The surface covered by this 94-residue minibinder had two main parts: a patch formed by helices near the target's N-terminus and nearby loops, and a largely hydrophobic face that included its C-terminal helix. The target was a response regulator from Gammaproteobacteria, possibly one domain of it. All structures were predicted, and every binding outcome was inferred from them rather than measured.

Target sequence: MSSQTVWLPTALYTALIRLQMDDFTAIGFVNAIFGDKAESQIRKRRYTFIYRHLIKLVNQGLLKRKNVDDGRRFSHFIRTPKFDEVHFKEEFIGPDALVTESGKERELETYESVLEGLSARAQHYRQALQECDSMLTEYQELRSDFSILDLAIERAINHTVAESRDLRGRLEAVERLLRGLMAFRSAS

Starting binder: MSKKEQLLDILYFFLKVTPGTSSGAELFRYIEKLDRGEMREITYAALYVLLNEIADDFEEEIRREKGLNREEFRKFRAEIIGEARRLMLEIVDS

Predicted structure:
Amino acid sequence: MSSQTVWLPTALYTALIRLQMDDFTAIGFVNAIFGDKAESQIRKRRYTFIYRHLIKLVNQGLLKRKNVDDGRRFSHFIRTPKFDEVHFKEEFIGPDALVTESGKERELETYESVLEGLSARAQHYRQALQECDSMLTEYQELRSDFSILDLAIERAINHTVAESRDLRGRLEAVERLLRGLMAFRSAS
Amino acid sequence: MSKKEQLLDILYFFLKVTPGTSSGAELFRYIEKLDRGEMREITYAALYVLLNEIADDFEEEIRREKGLNREEFRKFRAEIIGEARRLMLEIVDS
Repeated sequence: MSSQTVWLPTALYTALIRLQMDDFTAIGFVNAIFGDKAESQIRKRRYTFIYRHLIKLVNQGLLKRKNVDDGRRFSHFIRTPKFDEVHFKEEFIGPDALVTESGKERELETYESVLEGLSARAQHYRQALQECDSMLTEYQELRSDFSILDLAIERAINHTVAESRDLRGRLEAVERLLRGLMAFRSAS
Repeated sequence: MSKKEQLLDILYFFLKVTPGTSSGAELFRYIEKLDRGEMREITYAALYVLLNEIADDFEEEIRREKGLNREEFRKFRAEIIGEARRLMLEIVDS
């Protein structure tokens, strides 16, 4: 008989074929492909989609489940020898496509929304830096007026200076990224 | 040769000069998205930023690969990054 063709959704094709992942949990798989920063509802949808498709591959004999003896609650999915005997093709579907088709577009990152978000973040850091400058001015006045507090004020000054240095680094990173992204559309 | 294929040739060049690096690994993930048709305008803009970073951080590797002095590198950098940007915009705006 001819060898079987197995269609994999994009996330599974990427992880299993392109990245050659083996010996993983479903949660580890989701985190490796989608990251762990999405909202709870989106994370559950992605997990359910991935888990369902991993089980299909187990039922086809392409993966097997292995429980760990040390009382861990999550099975590991491991490739079988049959995995190397089938022909895989990519099917361009995924958990997020169903959300887009079935209702209002979820918050999608667009070029403009990313630029607006970065600009807002940069403005927040500029304001925080202005606040640090005001605090340092006040501490110098307090040190002059209340010499008995000298050690406490010196510690507060050092902490505020360290925070200011951190904020300047963060602001520079955001502004550099913002300029780079804007240059994609505005370079001549 | 398609615009996507022309772009991929440029991306593979940058991948060749970044072996075993985090920049190369990140670039490979963009190549995969491009192959899967998952690139959007913001994703192309992020790739453009990455290519500029690679060109800055791997100047010596690029110069060695192409046999370029610093003057020739500046011209090559402008041309290859400019061509990549042009192709990306043509794909986005099509």

Each candidate was made from the best design so far, called the working design, and compared with it. Edited positions always belong to the binder.

## Candidate 1: p.Glu38Asn

Glu38 sat in a binder loop with no lasting target contact. Predicted affinity was higher with Asn, and the edit was kept. Asn38 found no steady partner either, so the contacts did not explain the gain.

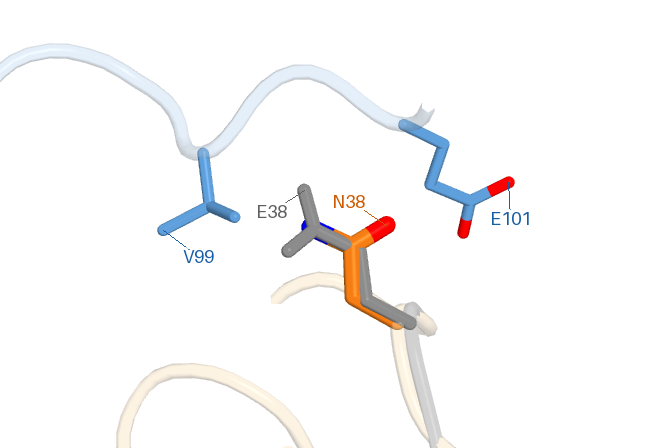
p.Glu38Asn near target Val99 and Glu101, with the old binder overlaid on the new pose (old side chain gray, new orange, target residues blue). Throughout, dashed lines are the polar contacts of just the one model drawn; only those that persist from model to model count as bonds in the text.

## Candidate 2: p.Met88Val

Met88, in helix 4, lay against target Phe184. The edit was predicted to be severely damaging and was dropped. The variant could not be placed reliably on the target. Short, beta-branched valine probably failed to reach the ring, and may also have suited the helix poorly.

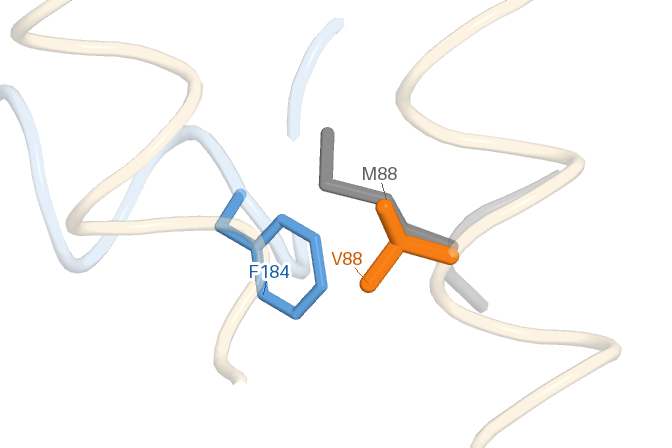
p.Met88Val beside target Phe184, with the variant overlaid on the earlier pose.

## Candidate 3: p.Leu15Phe/p.Asp35Glu/p.Glu41Arg

Leu15 in helix 1 touched target Leu19. Asp35 in helix 2 met target Phe92, close to the similarly charged Glu90. Glu41 in helix 3 contacted target Tyr111 and formed a salt bridge with Arg185. Predicted affinity hardly moved, and the working design stayed.

Phe15 additionally reached target Thr14 and Ile33, while Glu35 hydrogen-bonded to target Thr10 but remained near Glu90. Target Arg185 lost its salt bridges to binder positions 41 and 93, so gains and losses may have cancelled.

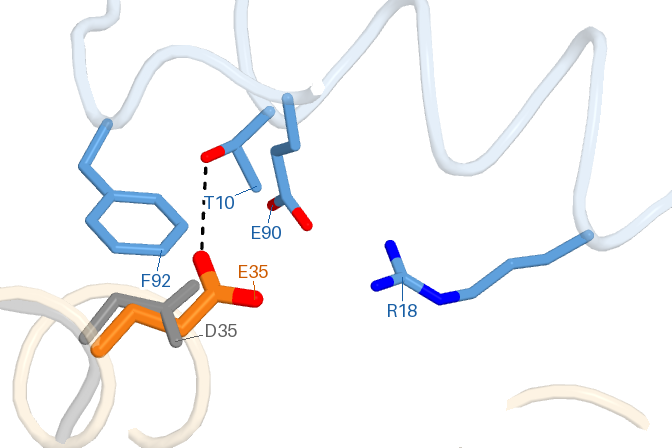
p.Asp35Glu with target Thr10, Arg18, Glu90 and Phe92.

## Candidate 4: p.Asn38Asp

Loop residue Asn38 had no consistent partner. Aspartate was predicted to be tolerated, without benefit, and was not kept. It did form a salt bridge with target Arg106. Since this acid did as well as Asn, charge removal alone seemed an unlikely explanation for candidate 1.

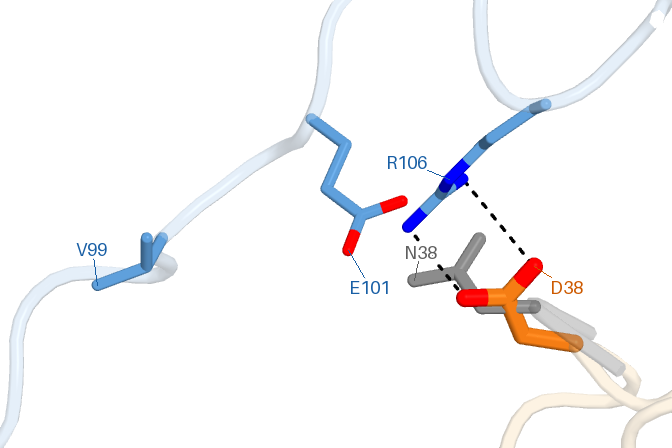
p.Asn38Asp with target Val99, Glu101 and Arg106.

## Candidate 5: p.Ile42Ser

Ile42, in helix 3, rested against target Thr110, Tyr111 and Val114. The modelled interaction was about as strong with serine, so Ile stayed. Ser42 still touched Tyr111 and hydrogen-bonded to the target backbone at Glu109, while binder Arg40 did so at Glu107. These bonds may have offset the lost packing.

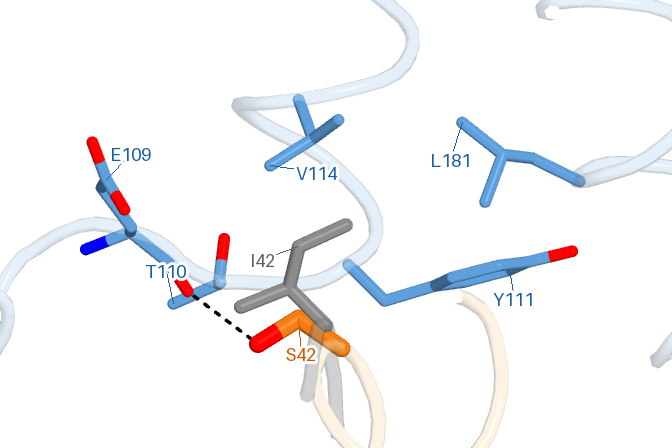
p.Ile42Ser among target Glu109, Thr110, Tyr111 and Val114.

## Candidate 6: p.Pro19Ile

Pro19, in the loop after helix 1, only grazed target Ala32. The candidate was level by the score and was set aside. Ile19 settled against target Leu19 and Ala32, but that extra hydrophobic contact was apparently insufficient alone.

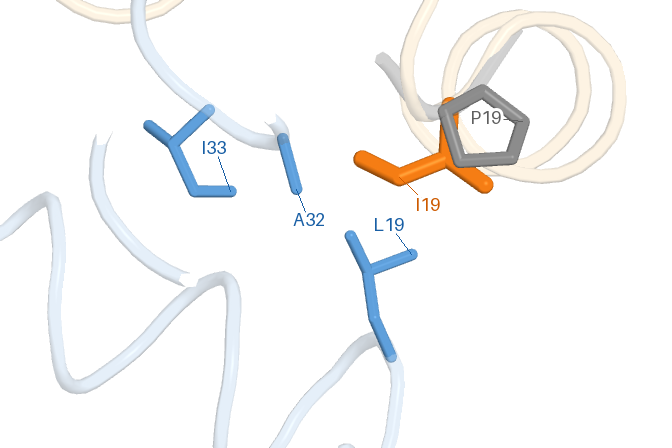
p.Pro19Ile with target Leu19, Ala32 and Ile33.

## Candidate 7: p.Asp35Gln

Asp35 touched target Phe92 while holding its negative charge near target Glu90. Glutamine was predicted to improve binding greatly and entered the working design.

Gln35 retained the Phe92 contact and hydrogen-bonded to target Thr10 and Glu90. Binder Arg36 gained a bond to the backbone of target Asp96, and binder Arg40 engaged target Glu101 and the Arg106 backbone. The neutral amide probably turned a repulsion into a hydrogen bond. Glutamate in candidate 3 had similar reach but kept the charge, although its companion edits blurred the comparison.

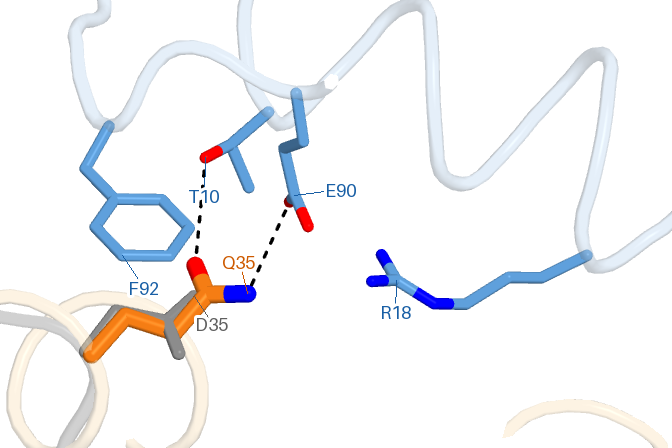
p.Asp35Gln with target Thr10, Arg18, Glu90 and Phe92.

## Candidate 8: p.Gly20Leu/p.Phe28Met/p.Arg40Lys

Loop residue Gly20 brushed target Asn31 and Ala32. Phe28, in helix 2, nestled among target Thr10, Ala11, Thr14, Ile33 and Phe34. From its loop, Arg40 paired with target Glu101 and bonded to the backbone at Arg106 and Glu109. The modelled interaction got much weaker, and the set was discarded.

Leu20 touched target Ala32, but Met28 kept only the threonine contacts and Lys40 reproduced none of arginine's bonds. Losing either the ring or the guanidinium group could have mattered, and the effects could not be separated.

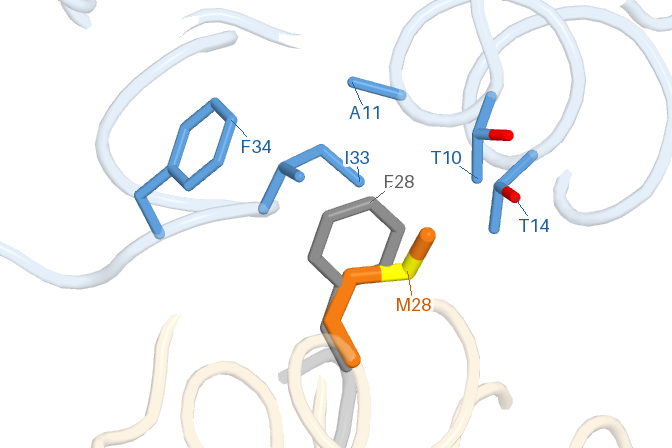
p.Phe28Met among target Thr10, Ala11, Thr14, Ile33 and Phe34.

## Candidate 9: p.Phe28Met/p.Glu41Gln/p.Tyr48Val

Phe28 occupied the N-terminal patch, Glu41 engaged target Tyr111 and Arg185, and Tyr48 in helix 3 covered target Ala183 and Phe184. Predicted affinity was far lower, so nothing was carried forward.

Met28 had no stable contact this time. Gln41 exchanged the Arg185 salt bridge for a hydrogen bond, and Val48 retained only Phe184. Met28 was a plausible contributor, having also appeared in candidate 8, but it was not isolated.

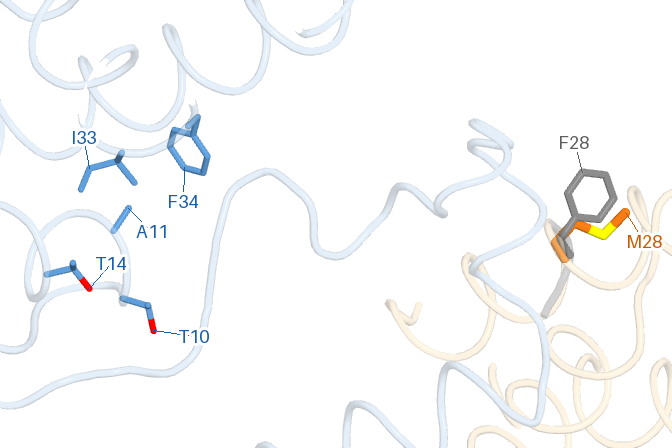
p.Phe28Met in candidate 9, with target Thr10, Ala11, Thr14, Ile33 and Phe34.

## Candidate 10: p.Asp9Glu

Asp9, in helix 1, made no regular target contact. The edit was predicted to be neutral and was not retained. Glu9 likewise had no partner, as might be expected of a conservative swap away from the interface.

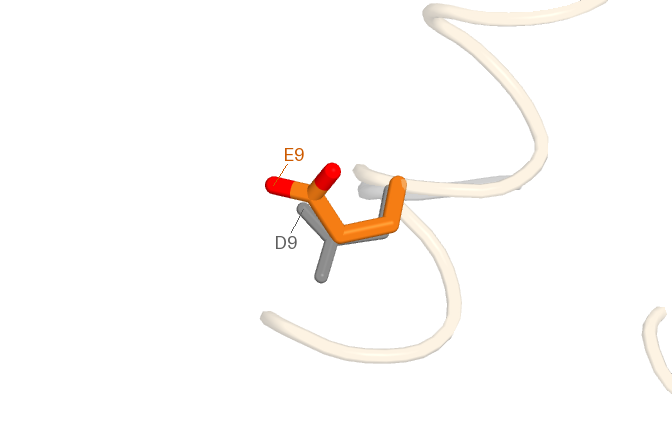
p.Asp9Glu, with no target residue near enough to show.

## Candidate 11: p.Thr21Ser

Thr21 lay in a loop without a steady target partner. By the score, serine made little difference, and Thr remained. Ser21 also stayed clear of the target, suggesting that the missing methyl group contributed little.

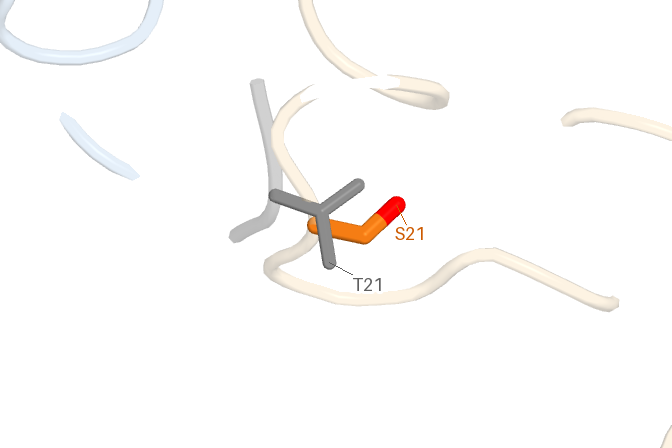
p.Thr21Ser, with no target residue in range.

## Candidate 12: p.Lys16Met/p.Asn38Met/p.Glu41Tyr

Lys16 in helix 1 skimmed target Leu19, Asn38 now lightly touched target Leu98 and Val99, and Glu41 met target Tyr111 and Arg185. Together the edits were predicted to impair binding, and they were dropped.

Met38 contacted target Leu98 and Thr100, and Tyr41 spread over target Glu107, Leu108, Tyr111 and Phe184. However, the salt bridges from binder positions 40 and 41 disappeared. The added packing perhaps failed to repay those losses, though no single edit could be blamed.

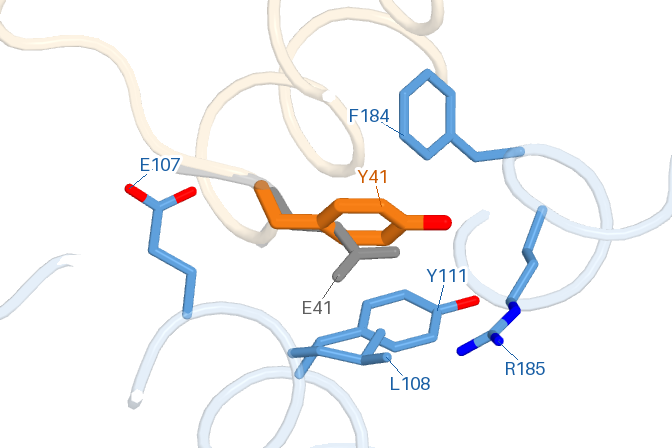
p.Glu41Tyr with target Glu107, Leu108, Tyr111, Phe184 and Arg185.

## Candidate 13: p.Phe28Leu

The Phe28 ring spanned target Thr10, Ala11 and Thr14 on one side and Ile33 and Phe34 on the other. Leucine was far inferior by the score, so Phe stayed.

Leu28 missed Thr14 and Ile33. Further along helix 2, binder Gln35 lost target Glu90, and binder Arg36 lost target Asp96 and Leu98. This single edit suggested that hydrophobicity was not enough: the broad ring probably filled the site and helped position its helix, consistent with both Met28 candidates.

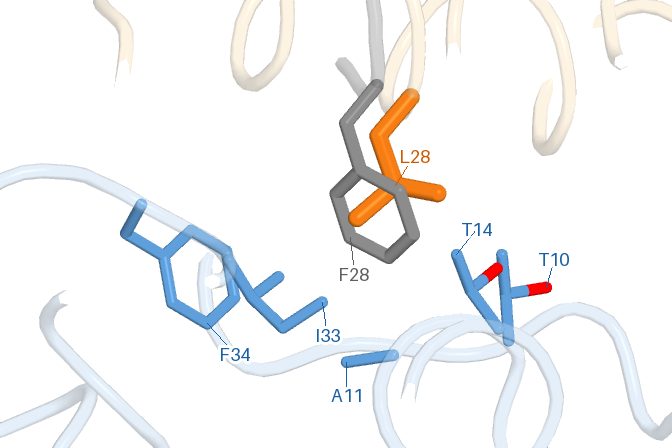
p.Phe28Leu among target Thr10, Ala11, Thr14, Ile33 and Phe34.

## Candidate 14: p.Asp9Glu/p.Pro19Ile/p.Ala46Leu

Neither Asp9 nor Pro19 had a steady partner in the working design, and Ala46 in helix 3 just reached target Leu181. The modelled interaction got stronger, and all three edits were kept.

Leu46 made nonpolar contact with Leu181, Ile19 met target Leu19 and Ala32, and binder Gly20 gained a backbone-to-backbone hydrogen bond with Ala32. Glu9 remained unengaged. Because the first two edits had been neutral individually, Leu46 was a reasonable explanation, but it was never tested alone and a joint effect remained possible.

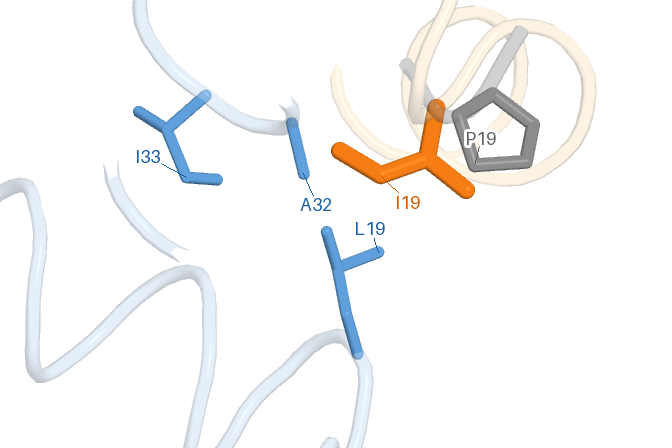
p.Pro19Ile in candidate 14, beside target Leu19, Ala32 and Ile33.

## Candidate 15: p.Tyr12Ala/p.Ala25Val/p.Arg36Glu

Tyr12 in helix 1 hydrogen-bonded to target Arg18. In helix 2, Ala25 touched target Phe34, and Arg36 engaged target Phe92, Asp96 and Leu98. Predicted affinity was essentially unchanged, and the set was not adopted.

Ala12 lost the hydrogen bond and Glu36 kept only a glancing contact. In possible compensation, Val25 added target Gly35 and binder Glu5 formed a salt bridge with target Arg18.

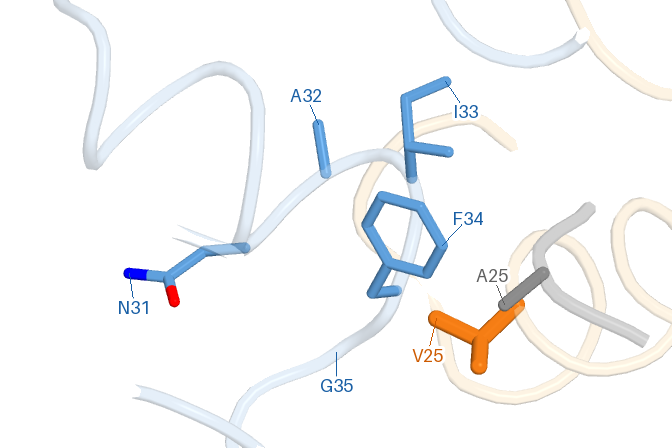
p.Ala25Val beside target residues Asn31 through Gly35.

## Candidate 16: p.Lys33Tyr

Lys33, in helix 2, made marginal contact with target Leu98. Tyrosine was predicted neither to improve nor to impair binding, and Lys stayed. The ring leaned on Leu98, but this loop contact apparently added little.

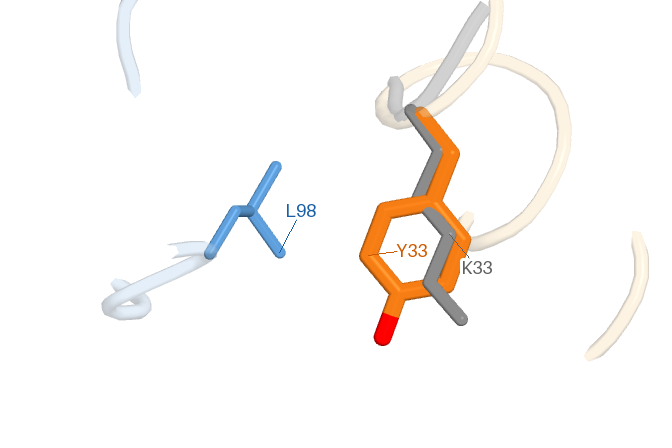
p.Lys33Tyr next to target Leu98.

## What the predictions favored

Candidate 14 was the best overall, with predicted affinity far higher than at the start. It carried p.Asp9Glu/p.Pro19Ile/p.Asp35Gln/p.Glu38Asn/p.Ala46Leu.

Final binder: MSKKEQLLEILYFFLKVTIGTSSGAELFRYIEKLQRGNMREITYALLYVLLNEIADDFEEEIRREKGLNREEFRKFRAEIIGEARRLMLEIVDS

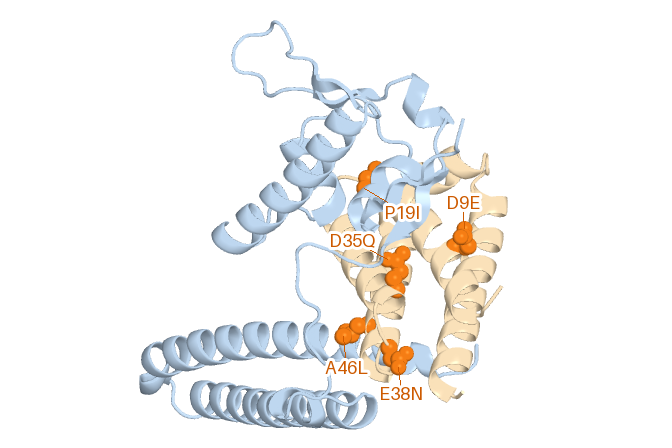
The whole final complex, with the target pale blue, the binder pale orange and side chains that differ from the start as orange spheres.

The clearest predicted preferences were for binder Phe28 across the target's N-terminal helices, the neutral amide of Gln35 beside target Thr10 and Glu90, and the long Met88 against target Phe184. Asn or Asp was preferred to Glu at binder position 38, for unclear reasons. Evidence from combined edits, and thus less certain, supported binder Arg40 facing target Glu101, Glu41 facing target Arg185, Tyr48 over target Phe184, and larger aliphatic side chains at binder positions 19 and 46.

The predictions argued against smaller side chains at binder positions 28 and 88, an acid beside target Glu90, and trading the salt bridges at 40 and 41 for bulk. Extra contacts alone often brought no predicted gain.